Side-chain swaps in a nanobody against a DUF721 protein

The nanobody covers a face of beta strands, with adjoining loops and a helix, on a DUF721 domain-containing protein from unclassified Candidatus Omnitrophota. Greasy side chains lie there among charged and polar ones. All structures are models, and each verdict on binding is a prediction drawn from the modeled interface, not a measurement.

Target: MPKPIGELLPKVLAHTTEQHRRLLEVQQRWTKAAGKDAAEHTKVVAFRRGVLYVQADDSGSSYALHLEAPQILKRLNAGRPDQRIQDLIVRPG

Starting nanobody: QVQLVESGGGLVQVGGSLRLSCVVSGSISSDYIMGWYRQAPGKRREMVADIYHHAGTDYAGSVKGRFTISRDNAKKTSYLQMNNVKPEDTGVYYCRLETWDEYWGQGTQVTVSS

Predicted complex (target, then binder):
């Protein structure tokens, strides 16, 4: 699992800072990982405890993302054993 | 109105086995993660096992090879099979459900006796 990179703050705050950094990194890679059509109708909104939270524009986009989630996770995790994303949770919306 | 009810806790001898269950009642989304955490007196609550919606499982190092988490999505139930238990496994075991919100059960006591 990734180590906190934050300053000499409490472990809780350091984990939050690391999660924000990982969120930004995933957001930058989202279109490639999810594909152009899916990315156009979805937004990565949070990363907590190794879980990626994604909001979809509608139920159709949510369903499509749900079906592709294992492959999307595989693409996001490729070459990153120290920064694995454990799961992806979708909310329509 | 979401409730998690643990069962299966109790007294077990060192080296023995115990199976915990957690049933979710109420309306929840189709995408959820279930897990088991534990807390010994005077210690922080620690992760034991998680079972993900799209990915497999994850375990604390201290329980790998001895404990197995599983789920039955039709029953909205998770199970923790505890084998070859040790005194260090004593504590209150809490079921955890994660969706966009987080829910916890009330806990079930597991006591490992010599």
């Amino acid at each position: 699992m990734p180590k906190p990179i934050g300053e000499l703050l409490p472990k809780v705050l350091a984990h939050t800072t690391e999660q924000h950094r990982r969120l930004l990194e995933v957001q930058q890679r989202w279109t490639k990982a999810a594909g152009k059509d899916a990315a156009e109708h979805t937004k990565v909104v949070a990363f907590r405890r190794g879980v990626l939270y994604v909001q979809a524009d509608d139920s159709g986009s949510s369903y499509a993302l749900h079906l592709e989630a294992p492959q999307i996770l595989k693409r996001l995790n490729a070459g990153r054993p120290d920064q694995r994303i454990q799961d992806l949770i979708v909310r329509p919306g | 109105q979401v409730q998690l009810v643990e069962s299966g806790g109790g007294l077990v001898q060192v080296g023995g086995s115990l199976r915990l269950s957690c049933v979710v009642s109420g309306s929840i989304s189709s995408d959820y993660i279930m897990g088991w955490y534990r807390q010994a007196p005077g210690k922080r609550r620690e992760m034991v096992a998680d079972i993900y919606h799209h990915a497999g499982t994850d375990y604390a190092g201290s329980v790998k090879g001895r404990f197995t988490i599983s789920r039955d999505n039709a029953k909205k139930t998770s199970y923790l099979q505890m084998n070859n238990v040790k005194p260090e496994d004593t504590g209150v075991y809490y079921c955890r459900l994660e969706t966009w919100d987080e829910y916890w059960g009330q806990g079930t006591q597991v006591t490992v006796s010599s």

Numbering is sequential along each chain. Each variant is compared with the parent, the best design so far.

What follows from W to Y at position 100, in CDR3? The tryptophan lies against target V45, Y53, V54, V90 and R91, its backbone hydrogen-bonded to R48. Computed binding goes up, and this variant becomes the parent. Tyrosine keeps that bond and meets target R48, Y53 and R91, suggesting that a smaller ring fits more easily.

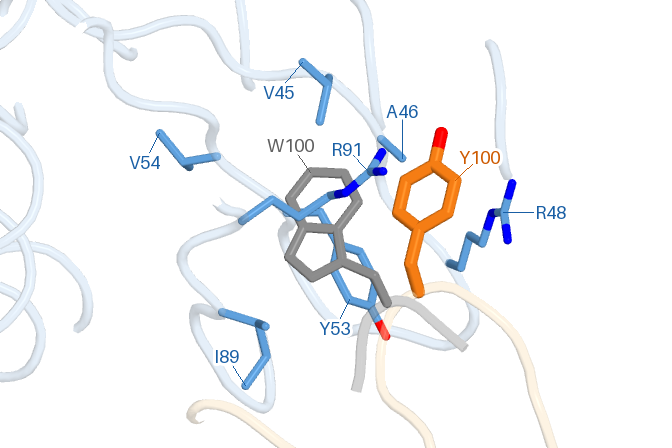
W to Y at position 100 near target R48, Y53 and R91, with the old side chain gray, the new one orange and target residues blue. Here and below, any dashes link polar atoms that lie close in one sampled model; some don't hold up in repeat predictions, and the text doesn't count them.

How does R to Q at position 96 fare? This CDR3 arginine sits near target R49, another positive charge. The swap is predicted to be very damaging, and the parent stays. No reliable binding arrangement emerges. Removing a repulsion ought to help, so the contacts leave this unexplained.

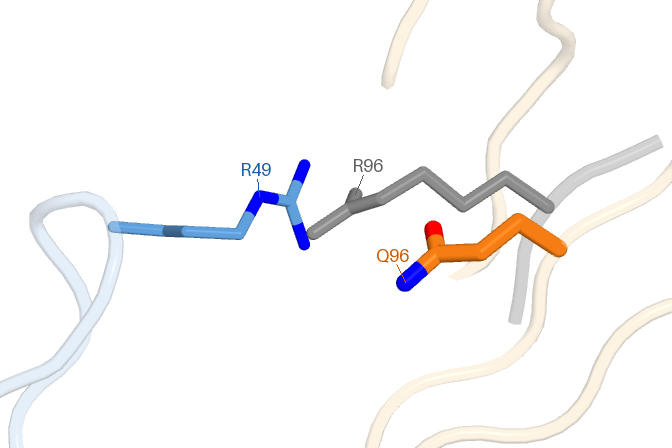
R to Q at position 96, with target R49.

What about Y to R at position 32, where the CDR1 tyrosine only grazes target I89? Computed binding falls sharply, so the swap is dropped. The model cannot place the nanobody with confidence; perhaps tyrosine supports its own loop.

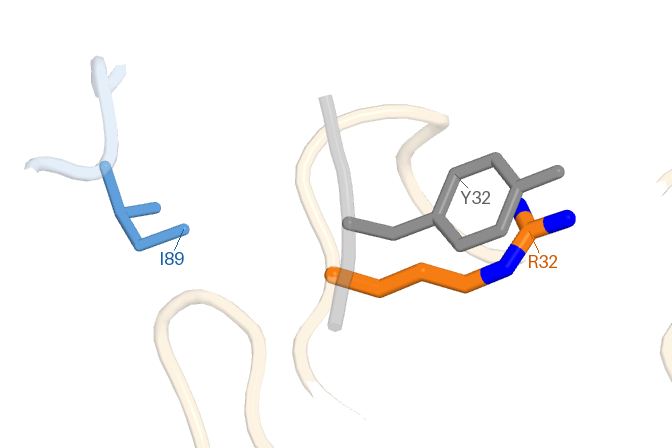
Y to R at position 32, with target I89.

What happens with S to P at position 29 and E to D at position 98? The serine touches target P92, while the glutamate forms a salt bridge with target R49 and a hydrogen bond with Y53. Together the swaps are predicted to stabilize the complex, and both are kept. Proline makes no lasting contact, while aspartate holds target Y53 and pairs with R48 instead. The shorter acid may fit better, or proline may stiffen CDR1.

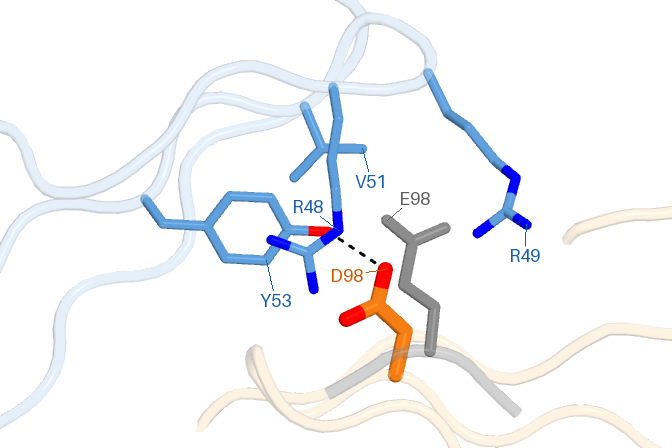
E to D at position 98, with target R48, R49 and Y53.

Where do H to R at position 53 and Y to W at position 100 lead? The CDR2 histidine touches target I89 and bonds through its backbone to D87; the tyrosine contacts target V45, A46, R48, Y53 and R91. The pair is predicted to weaken binding and is discarded. Arginine hydrogen-bonds to target H66, while tryptophan bonds to the target's I89 backbone and loses the link to R48. Tryptophan's bulk may again be a cost, though arginine could contribute.

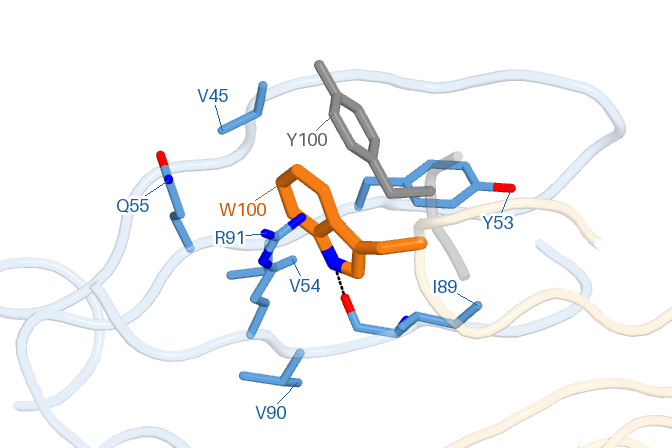
Y to W at position 100, with target V45, Y53, Q55 and I89.

What does D to H at position 98 do? The aspartate pairs with target R48 and hydrogen-bonds to Y53. It is predicted to destabilize the complex severely, leaving the parent in place. The pose becomes uncertain, plausibly because histidine offers the target's arginines no negative charge.

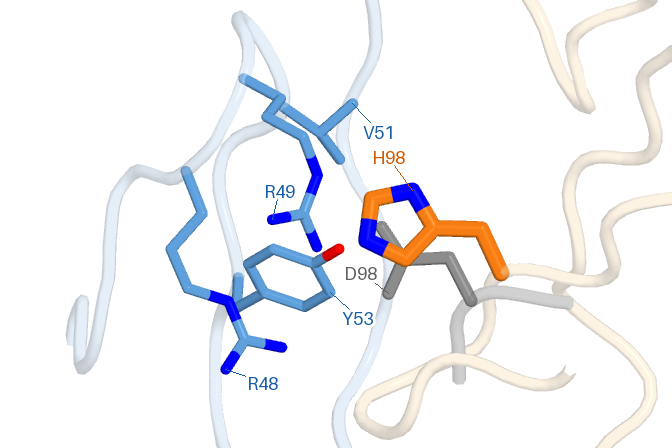
D to H at position 98, with target R48, R49 and Y53.

And Y to T at position 52, whose CDR2 ring rests against target Q86 and D87? Computed binding drops steeply, and tyrosine stays. No dependable pose is found; threonine is probably too short to cover that surface.

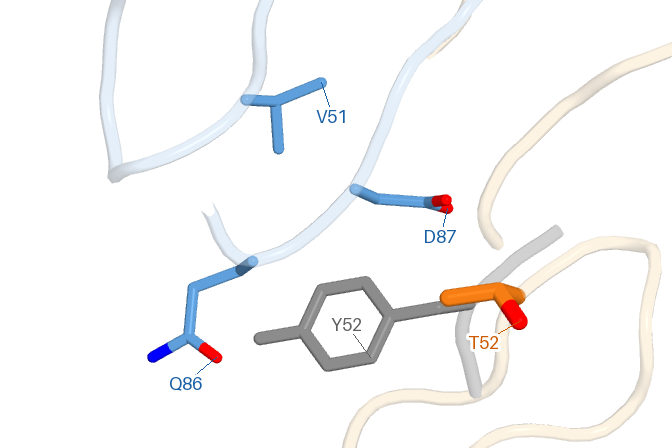
Y to T at position 52, overlaid on the parent's pose, with target Q86 and D87.

What comes of Y to F at position 32 with T to P at position 99? Both old residues brush target I89, and the threonine also skims R91. The combination is predicted to be highly damaging and is set aside. The model settles on no convincing complex. Proline may distort CDR3, or the tyrosine hydroxyl may matter.

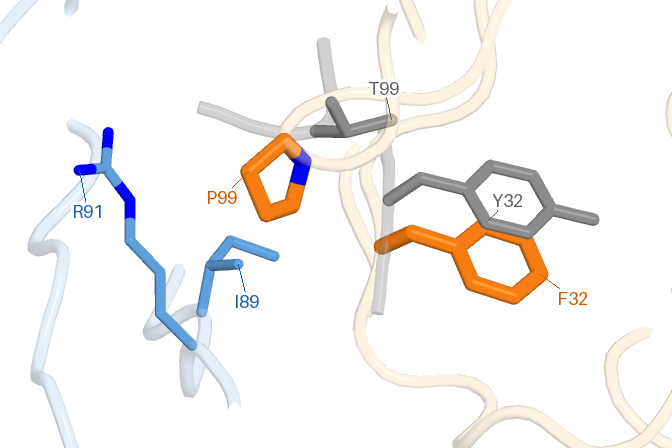
Y to F at position 32 and T to P at position 99, with target I89 and R91.

How do D to E at position 31, H to F at position 53 and Y to F at position 100 combine? The aspartate touches target H66, I89 and V90, bonding to the V90 backbone. The histidine meets target D87 and I89, and the tyrosine lies among V45, R48, Y53 and R91. The set is predicted to strengthen binding and makes the new parent. Binder E31 adds a hydrogen bond to target H66, binder F53 leans on H66, and binder F100 reaches target V54, I89 and V90. Longer reach and greasier rings plausibly suit these sites, but no swap can be credited alone.

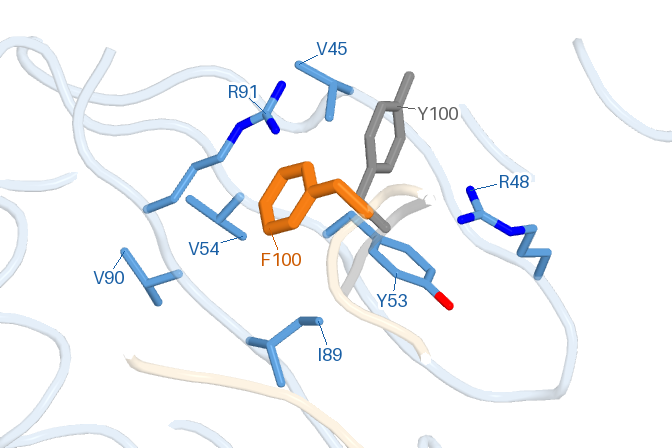
Y to F at position 100, with target V45, V54, I89 and V90.

What of I to L at position 33, Y to W at position 52 and F to Y at position 53? The isoleucine contacts target V51, D87 and I89, the tyrosine V51, Q86 and D87, and the phenylalanine H66 and D87. Computed binding goes far down, and none is kept. No trustworthy pose remains, so even conservative swaps may together spoil a close fit.

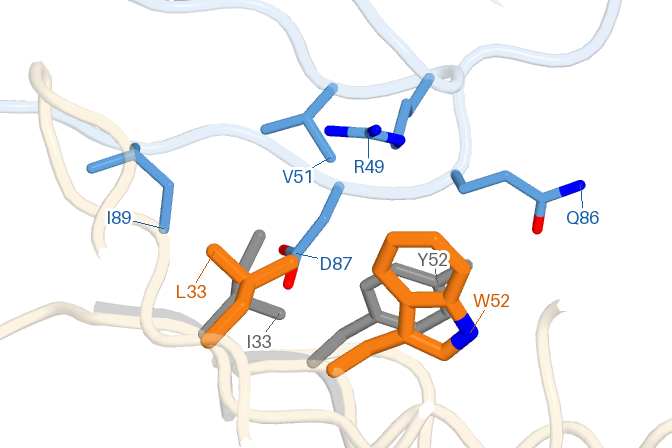
I to L at position 33 and Y to W at position 52, with target V51, Q86, D87 and I89.

How does the complex take D to Y at position 98, replacing the acid that holds target R48 and Y53? The swap is predicted to weaken binding, so aspartate stays. Tyrosine lies against target R49 without either polar link, and binder F100 loses touch with target V45, V54 and I89. As with histidine, the missing charge is a likely cause.

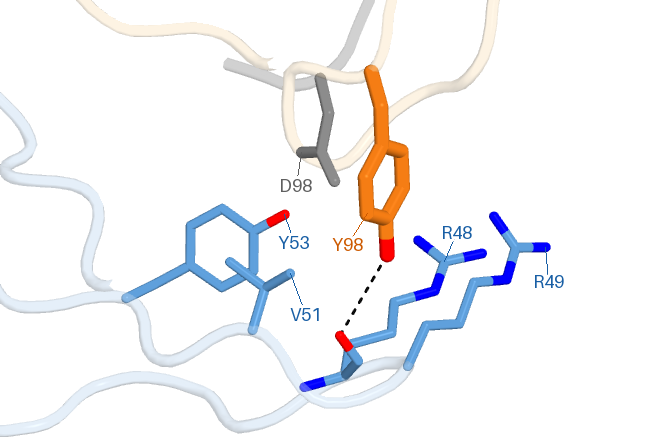
D to Y at position 98, with target R48, R49 and Y53.

What results from T to S at position 99, which lightly touches target I89 and R91? This swap is predicted to be advantageous and joins the parent. The serine's backbone hydrogen-bonds to target R48; losing a methyl group may let the loop settle closer.

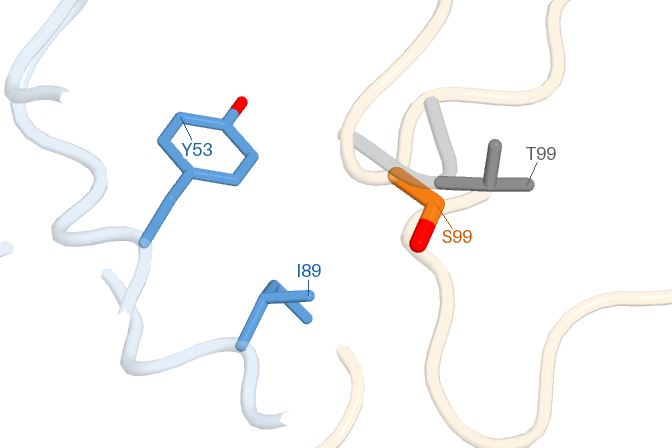
T to S at position 99, with target Y53 and I89.

What about I to H at position 33, where the CDR1 isoleucine nestles against target V51 and I89? Computed binding plunges, and the parent stands. Histidine keeps only V51, and the nanobody's framework Y37 loses its hydrogen bond to target R49. A polar ring seems ill suited to this greasy patch.

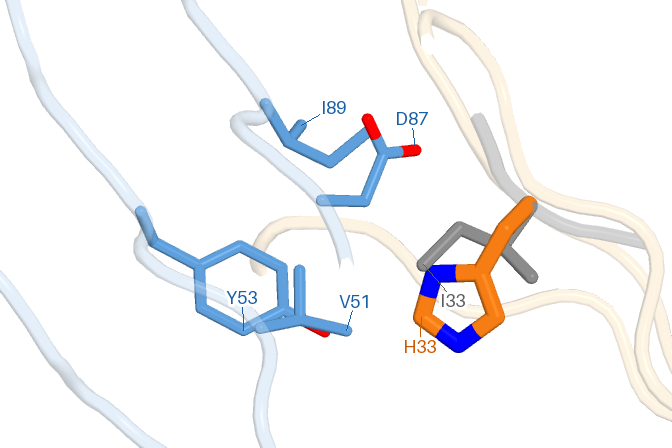
I to H at position 33, with target V51 and I89.

How does I to R at position 33 compare, starting from the same contacts with target V51 and I89? It is predicted to destabilize the complex greatly and is dropped. Arginine bonds to the target's R49 backbone but gives up I89, while binder D98 loses its salt bridge to target R48. Poorer packing and added positive charge may both count.

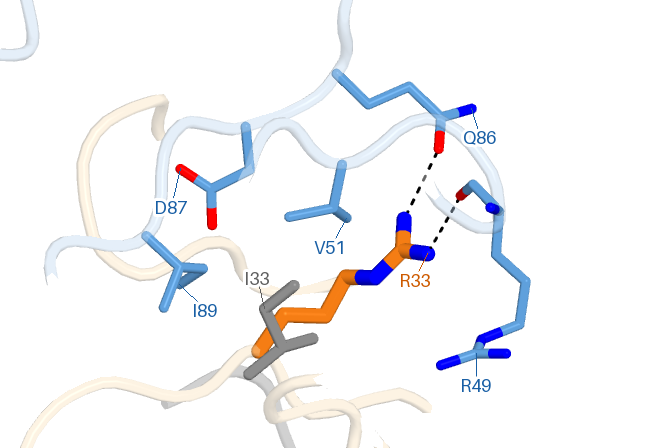
I to R at position 33, with target R49, V51 and I89.

What follows from E to D at position 31, F to R at position 53 and H to V at position 54? The glutamate holds target H66, I89 and V90. Both rings touch target H66 and bond through their backbones to D87, and the histidine also meets A69. The trio is predicted to be very damaging, so the parent remains. Aspartate keeps the hydrogen bonds, arginine forms a salt bridge with target D87, and valine reaches target P70 and L73. However, binder Y37 and S99 lose their bonds to target R49 and R48, suggesting a costly shift in position.

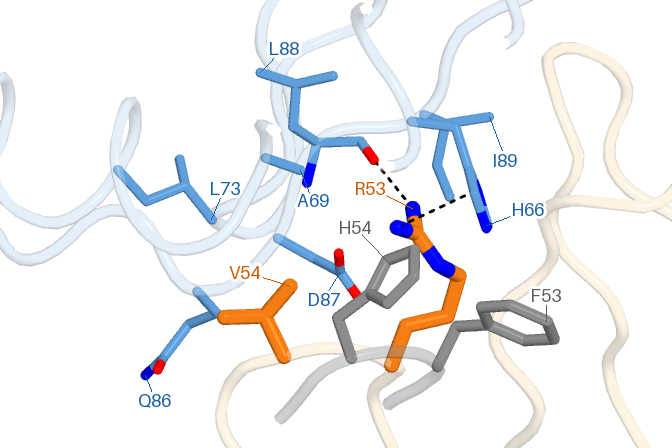
F to R at position 53 and H to V at position 54, with the parent overlaid on the new pose, near target H66, L73 and D87.

Where do S to A at position 30, Y to N at position 32 and F to L at position 53 lead? The serine grazes target V90 and P92, the tyrosine grazes I89, and the phenylalanine rests on H66, its backbone bonded to D87. Computed binding goes down sharply, and all are discarded. Alanine makes no steady contact, asparagine still brushes I89, and leucine keeps the backbone bond but leaves H66. Losing either ring could be responsible.

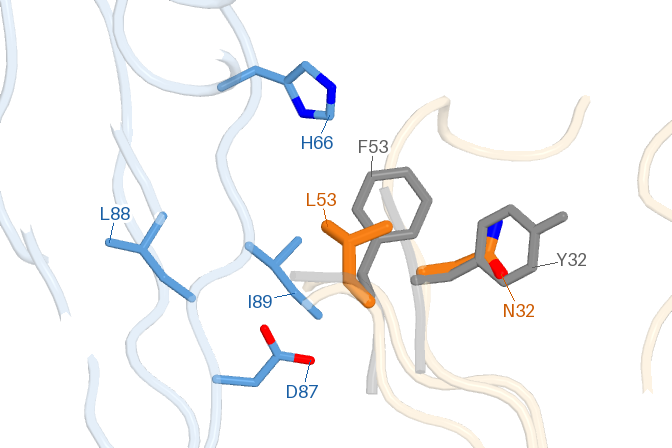
Y to N at position 32 and F to L at position 53, with target H66, D87 and I89.

The best design overall carries P29, E31, F53, D98, S99 and F100. It is predicted to bind far more strongly than the start, through a confidently modeled interface.

Final nanobody: QVQLVESGGGLVQVGGSLRLSCVVSGSIPSEYIMGWYRQAPGKRREMVADIYFHAGTDYAGSVKGRFTISRDNAKKTSYLQMNNVKPEDTGVYYCRLDSFDEYWGQGTQVTVSS

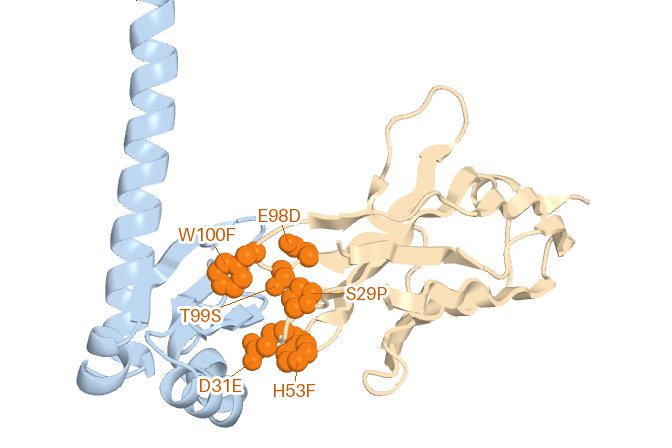
The final complex, with the target pale blue, the nanobody pale orange and changed side chains as orange spheres.

What does this target want? The predictions favor a single aromatic ring at binder position 100, over target V45, Y53, V54 and V90, and isoleucine at 33 against target V51 and I89. Beside target R48 and R49 they favor an acid at 98 and a small serine at 99, with binder Y37 and D50 engaging R49. Around target H66 and D87 they favor binder E31, Y52, F53 and H54, although the choices at 31, 53 and 54 rest on combined swaps. They argue against histidine or arginine at 33, losing the charge at 98, shrinking 52, and assuming that binder Y32 or R96 is expendable because its contacts look faint or unfavorable.